Scientist: A glutamine sits midway along the target helix at this site, with basic residues on one side and leucines on the other. The target is UPF0102 protein CSA76_04170 from Spirochaetota, and our design is an 89-residue minibinder.

The target sequence is MELSSAEKGRRGEERASGYLTQKGYRIIEKRFRSGPGEVDIIAKDGESIVFIEVKAWNAFGSEDLEHSVNLRKQRKIKQTASLFLLSHPEFNGCPVRFDLVFLSWRTGKLDHWENAF

The starting binder is SNDDIDDLVNKAIDRVSQMSDKDIKTAVRRLSEALYGIDRLEADDEDDEDGPKLSPEERKELKEWIEELKKALLKLGKELAKEIKRRAQ

This is the structural model for those sequences.
């Protein structure tokens, strides 16, 4: 039987985190929340602080990658990232980046889009 | 939740007096960006391209979040302004 939505999300975040670590990113925090705002992964890539949204490929019954992250979701992520940065001045000198990671939980295919929004 | 926003902003407020001048300038810029983001969230609520997928409860939750953000961010802004004034003496 298929995994629940919560289990798929958790597994997707774990796979994305592993991928990012192998790529040399340092994971700062996972599932950082503020109300309805959430950032799946916060990481350092060299000097950059990176806020990552993880999306399940084909989870929507569509093959359309660029239609899987709506503008309202992007704005919530950016607002939540602003709160994080305000409370962590140690990252003030870091360039800020927003990435997408697309992941098929069935096949393990992963597509990482840097500076996606 | 209110606790998350208040915790984050109070953490920032508690550190204001110990921030370098450079860190204060960055905090002011980030505060301005956060307030702009709130304006975008409010403006796009009715005209979101993804359409009104928000239930009435989700819309209420978003509105409450925006109000809490505004209140907390204005509180931080006041503390930053007070510290800038202090250092100018």
């Amino acid at each position: 039987m298929e995994l629940s939505s919560a289990e798929k999300g958790r597994r997707g975040e774990e796979r994305a985190s592993g991928y990012l670590t192998q790529k040399g990113y340092r994971i700062i925090e996972k599932r950082f929340r503020s109300g309805p705002g959430e950032v799946d992964i916060i990481a350092k890539d060299g000097e950059s602080i990176v806020f990552i949204e993880v999306k399940a490929w084909n989870a929507f019954g569509s093959e359309d990658l660029e239609h899987s992250v709506n503008l309202r979701k992007q704005r919530k992520i950016k607002q939540t990232a602003s709160l994080f940065l305000l409370s962590h001045p140690e990252f003030n000198g870091c360039p800020v980046r927003f990435d997408l990671v697309f992941l098929s939980w069935r096949t393990g295919k992963l597509d990482h889009w840097e500076n996606a929004f | 939740s209110n606790d998350d926003i208040d915790d984050l902003v109070n953490k920032a407020i508690d550190r204001v007096s110990q921030m370098s001048d450079k860190d204060i300038k960055t905090a002011v810029r980030r505060l301005s960006e956060a307030l702009y983001g709130i304006d975008r969230l409010e403006a796009d609520d009715e005209d979101d391209e993804d359409g009104p997928k928000l239930s009435p409860e989700e819309r209420k939750e978003l509105k409450e979040w925006i109000e809490e953000l505004k209140k907390a961010l204005l509180k931080l802004g006041k503390e930053l302004a007070k510290e800038i004034k202090r250092r100018a003496q």

Colleague: That glutamine is the target's Q79. Every structure and outcome we discuss is a computed prediction, and none is measured.

Scientist: What happens with L41R and E61K in the binder?

Colleague: That candidate is predicted to bind far more weakly. In the parent sequence, L41 rests against target R75 and Q79, and E61 against target P36, but the mutant has no reliable placement. Added positive charge may be repelled by this basic patch, though the two mutations cannot be separated.

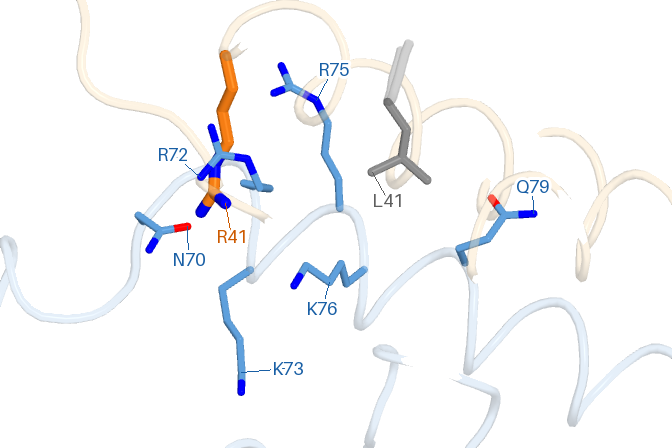
L41R is overlaid on the parent's pose near target R75, K76 and Q79, with the old side chain gray, the new one orange and target residues blue. Only one of the repeated predictions is pictured each time, with dashes for its possible hydrogen bonds; the discussion ignores those that don't recur across predictions.

Scientist: And K11P with L54I?

Colleague: Predicted affinity is far lower. The parent's K11 touches target S87 and its L54 touches target R72, whereas this candidate finds no dependable pose. Proline could disrupt the first helix, but the loop mutation may contribute too.

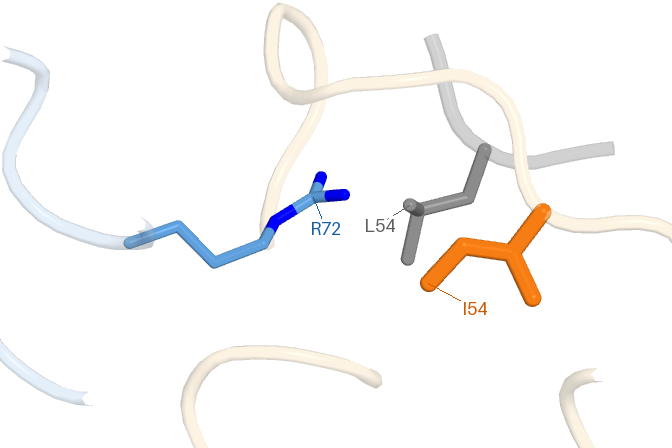
L54I is shown beside target R72.

Scientist: What about L31E and L41M?

Colleague: The pair is far inferior by the score, and its placement is uncertain. Binder L31 only grazes target L86, so glutamate might instead disturb the binder's own packing. Methionine may also fit target R75 and Q79 less well than leucine.

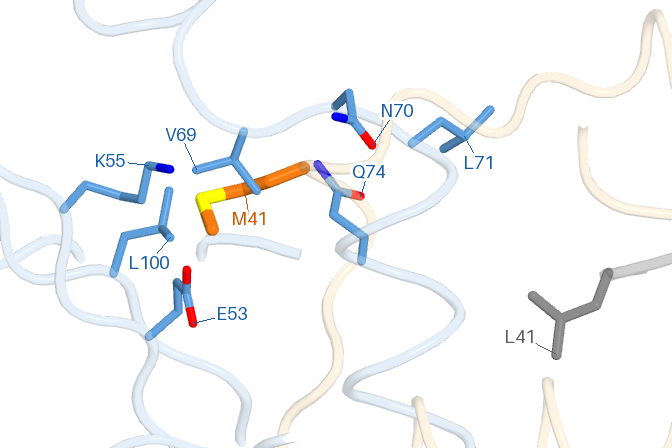
L41M is overlaid on the parent's pose, with target V69, N70, L71 and Q74 among the residues drawn.

Scientist: How does T26V fare?

Colleague: It is predicted to bind more tightly and becomes the parent sequence. Both side chains lie against target N92 from the second helix, and binder W65 gains contact with target G35. Valine swaps a hydroxyl for a methyl, but the local contacts don't explain the gain.

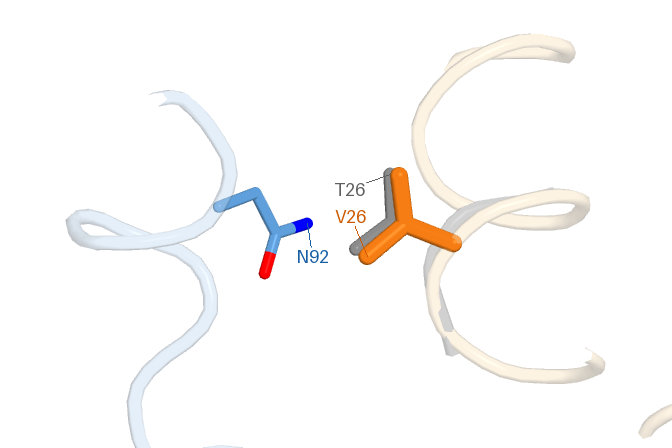
T26V is shown beside target N92.

Scientist: What does A34L do?

Colleague: Predicted affinity is far lower. The backbone keeps its hydrogen bond to target Q79, and leucine adds packing against Q79, S82 and L83. However, binder W65 loses touch with target G37 and K76, suggesting that the extra bulk shifts this parent's fit.

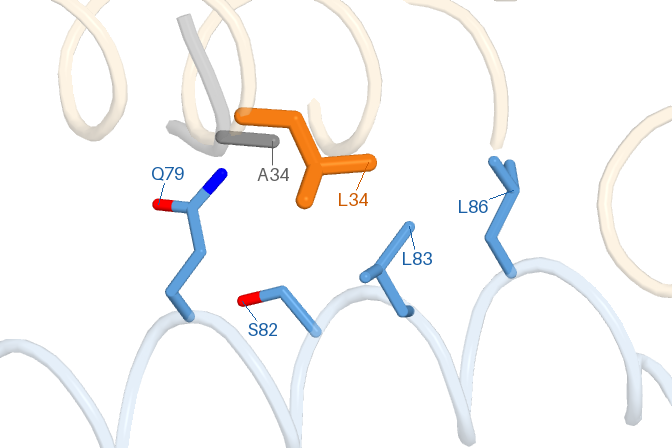
A34L is shown with target Q79, S82, L83 and L86.

Scientist: And E61L with W65S?

Colleague: This candidate is predicted to bind far more weakly and has no reliable pose. The parent's W65, in the third helix, hydrogen bonds to target S34 and nestles between the target's S34 to G37 stretch and its K76 and Q79. Serine probably cannot fill that space, although replacing E61 beside target P36 may also matter.

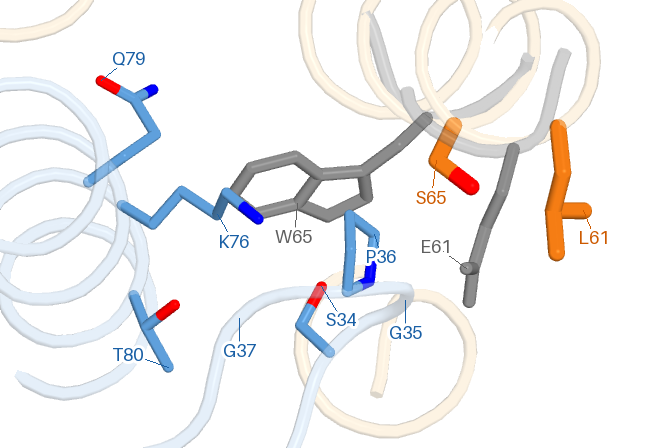
W65S and E61L are overlaid on the parent's pose near target S34, P36, K76 and Q79.

Scientist: What about K11E?

Colleague: It is inferior by the score. Lysine and glutamate both merely brush target S87, so the contacts leave the cost of this charge reversal unexplained.

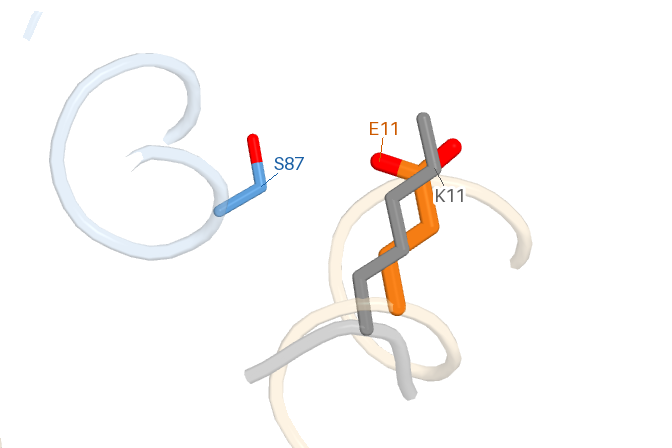
K11E is shown beside target S87.

Scientist: And W65K alone?

Colleague: Predicted affinity is far lower, with no dependable pose. This isolates the tryptophan. A flexible, charged lysine presumably replaces neither its broad ring nor its hydrogen bonding to target S34, and would sit near the target's positive K76.

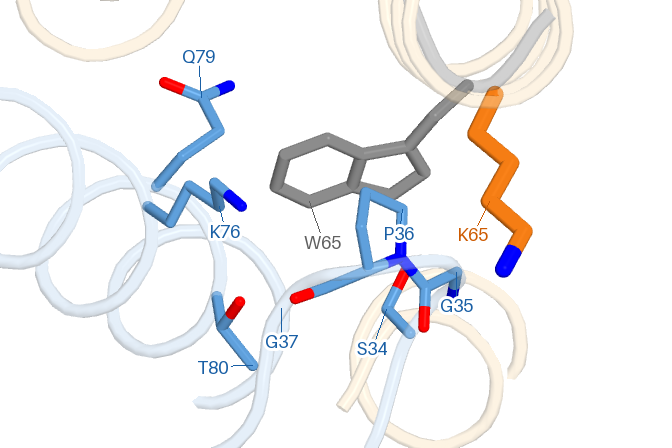
W65K is overlaid on the parent's pose near target S34, P36, K76 and Q79.

Scientist: How about L41K?

Colleague: It is predicted to bind far more weakly. Leucine's packing against target R75 and Q79 gives way to an uncertain placement. Repulsion is plausible for lysine and arginine, but the methionine candidate also fares badly, so leucine's shape may matter too.

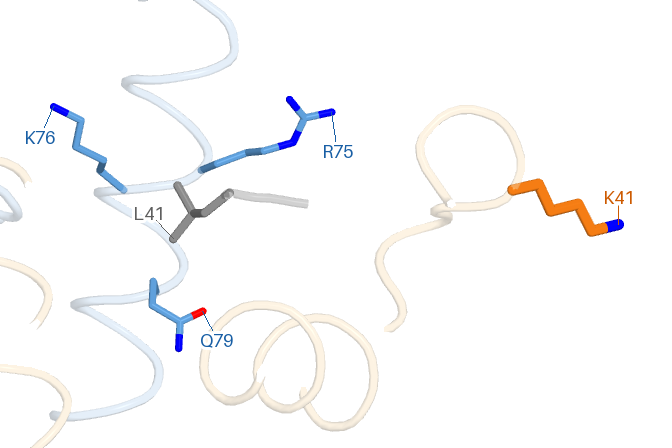
L41K is overlaid on the parent's pose near target R75, K76 and Q79.

Scientist: What happens with G51L?

Colleague: Predicted affinity is higher, and the mutation joins the parent sequence. This loop glycine makes no lasting contact, while leucine reaches target N70, L71 and R72. It probably helps by covering more surface at the interface's edge.

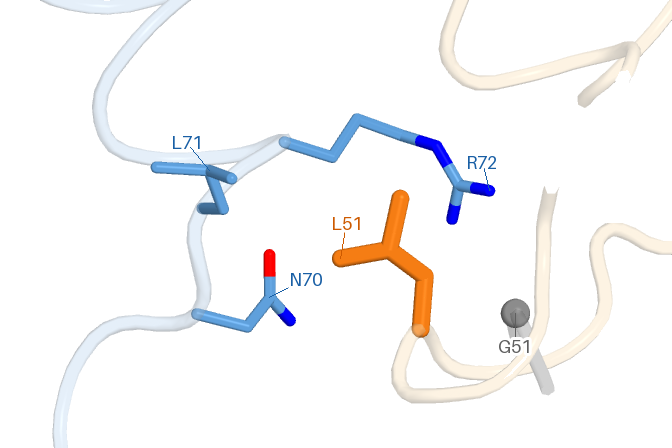
G51L is shown with target N70, L71 and R72.

Scientist: And A34L on this parent sequence?

Colleague: It is inferior by the score. Leucine again keeps the backbone bond and adds packing against target Q79, S82 and L83. This time binder L51 loses target L71 and binder P52 loses target N70, so the local gain may come at the loop's expense.

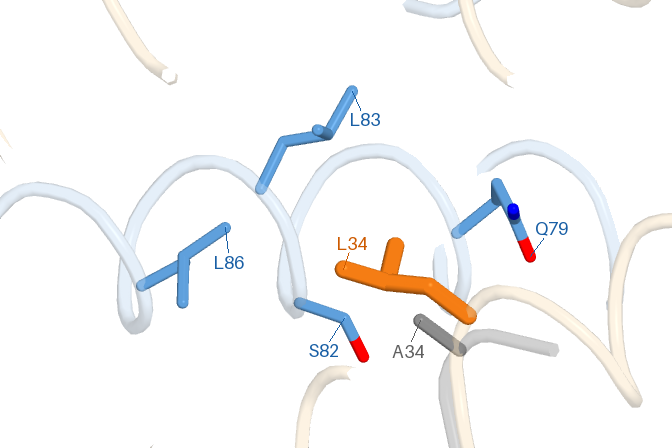
A34L is shown near target Q79, S82, L83 and L86.

Scientist: What do D4S and L69Q do?

Colleague: Together they are predicted to bind more tightly, and both carry forward. Binder position 4 has no persistent target contact either way. At 69, glutamine preserves leucine's packing against target Q79 and L83 and adds a hydrogen bond to Q79. That polar pairing is a plausible cause, but neither mutation appears alone.

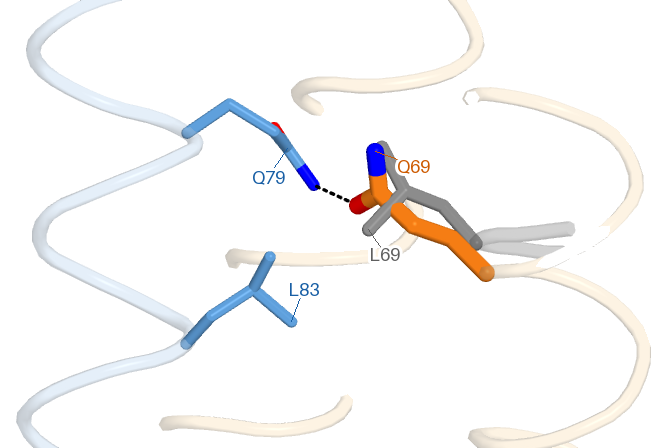
L69Q is shown with target Q79 and L83.

Scientist: And R15M?

Colleague: Predicted affinity is essentially unchanged, so the parent keeps arginine. Methionine still touches target P89 but gives up the salt bridge to E90 and the hydrogen bond to S87's backbone. Binder K11 now bonds to that backbone, perhaps compensating, while binder W65 loses target G35.

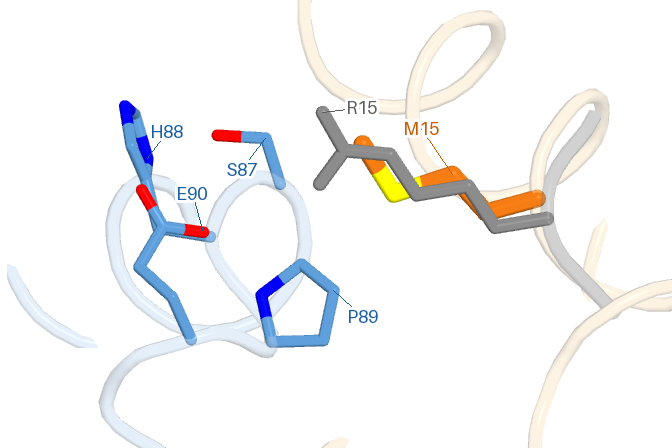
R15M is shown with target S87, H88, P89 and E90.

Scientist: How does I5L fare?

Colleague: It is predicted to bind more weakly. Isoleucine only skims target S34 and L83, whereas leucine settles against L83. Meanwhile binder S1 loses its backbone hydrogen bond with target R33, and binder K11 loses target S87. The altered branching may displace the first helix.

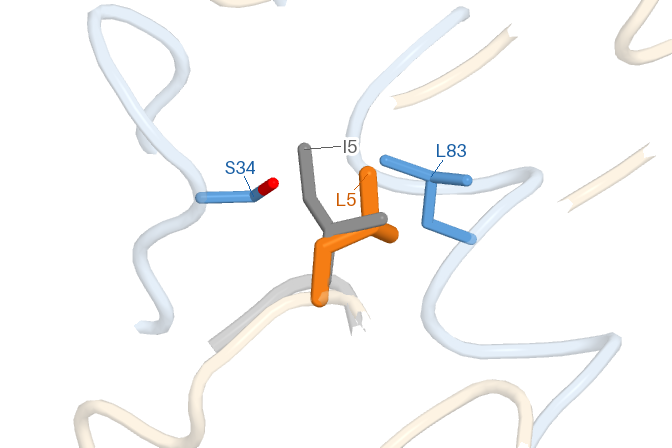
I5L is shown with target S34 and L83.

Scientist: What about L54F with L73H?

Colleague: The candidate is far inferior by the score. Phenylalanine meets target R72 as leucine does, and binder position 73 trades faint contact with target L86 for faint contact with S82 and L83. The first helix gains some packing, but binder S1, L8 and D23 lose contacts with target R31, F32 and N92, respectively. A polar histidine might unsettle the helical bundle, though either mutation could be responsible.

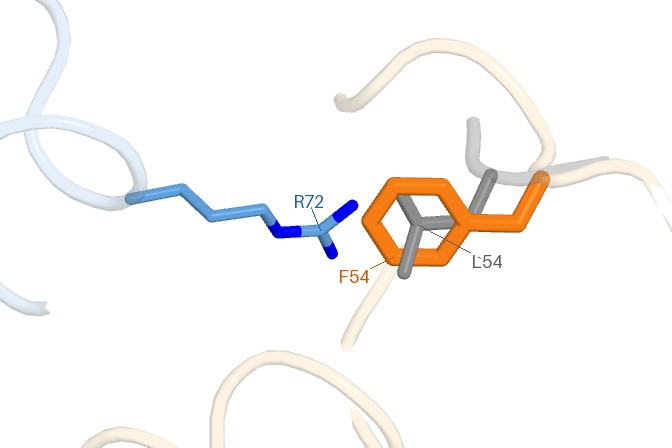
L54F is shown beside target R72.

Scientist: And I5V with A34L?

Colleague: This pair is superior by the score and is kept. Binder L34 again adds packing against target Q79, S82 and L83, while the smaller V5 only brushes target S34 and no longer reaches L83. Binder V9 and A12 gain target L86, and binder W65 gains L83, while binder R15, R30 and Q69 lose target E90, L86 and L83, respectively. Valine may make room for leucine around L83. But I5V never appears alone, and the parent now also carries D4S and L69Q.

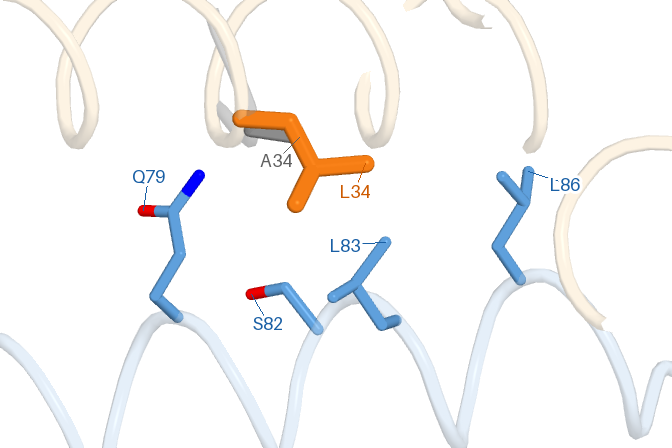
A34L is shown alongside target Q79, S82, L83 and L86.

Scientist: Which design is best overall?

Colleague: That one, carrying D4S, I5V, T26V, A34L, G51L and L69Q. Its predicted affinity is far higher than the starting binder's, and its interface is modelled with confidence.

Its sequence is SNDSVDDLVNKAIDRVSQMSDKDIKVAVRRLSELLYGIDRLEADDEDDEDLPKLSPEERKELKEWIEEQKKALLKLGKELAKEIKRRAQ

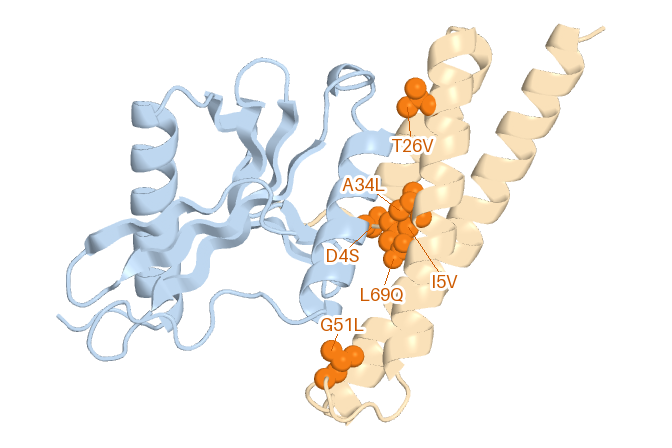
The whole final complex is shown with the target pale blue, the binder pale orange and side chains that differ from the start as orange spheres.

Scientist: So what does this target want from a binder?

Colleague: The predictions favor surrounding target Q79, with tryptophan at binder position 65 reaching the target's S34 to G37 stretch and leucine at 41 lying against target R75. They also favor leucine at 51 against target L71 and R72, and valine at 26 beside target N92. Glutamine at 69 offers Q79 a hydrogen bond, though its benefit appears only alongside D4S. Leucine at 34 is favored only in the background that includes valine at 5.

They disfavor lysine at binder positions 41 and 65, near the target's basic residues, as well as glutamate at 11 and leucine at 5. Added bulk needs judging across the whole interface, because a new local contact can come with losses elsewhere.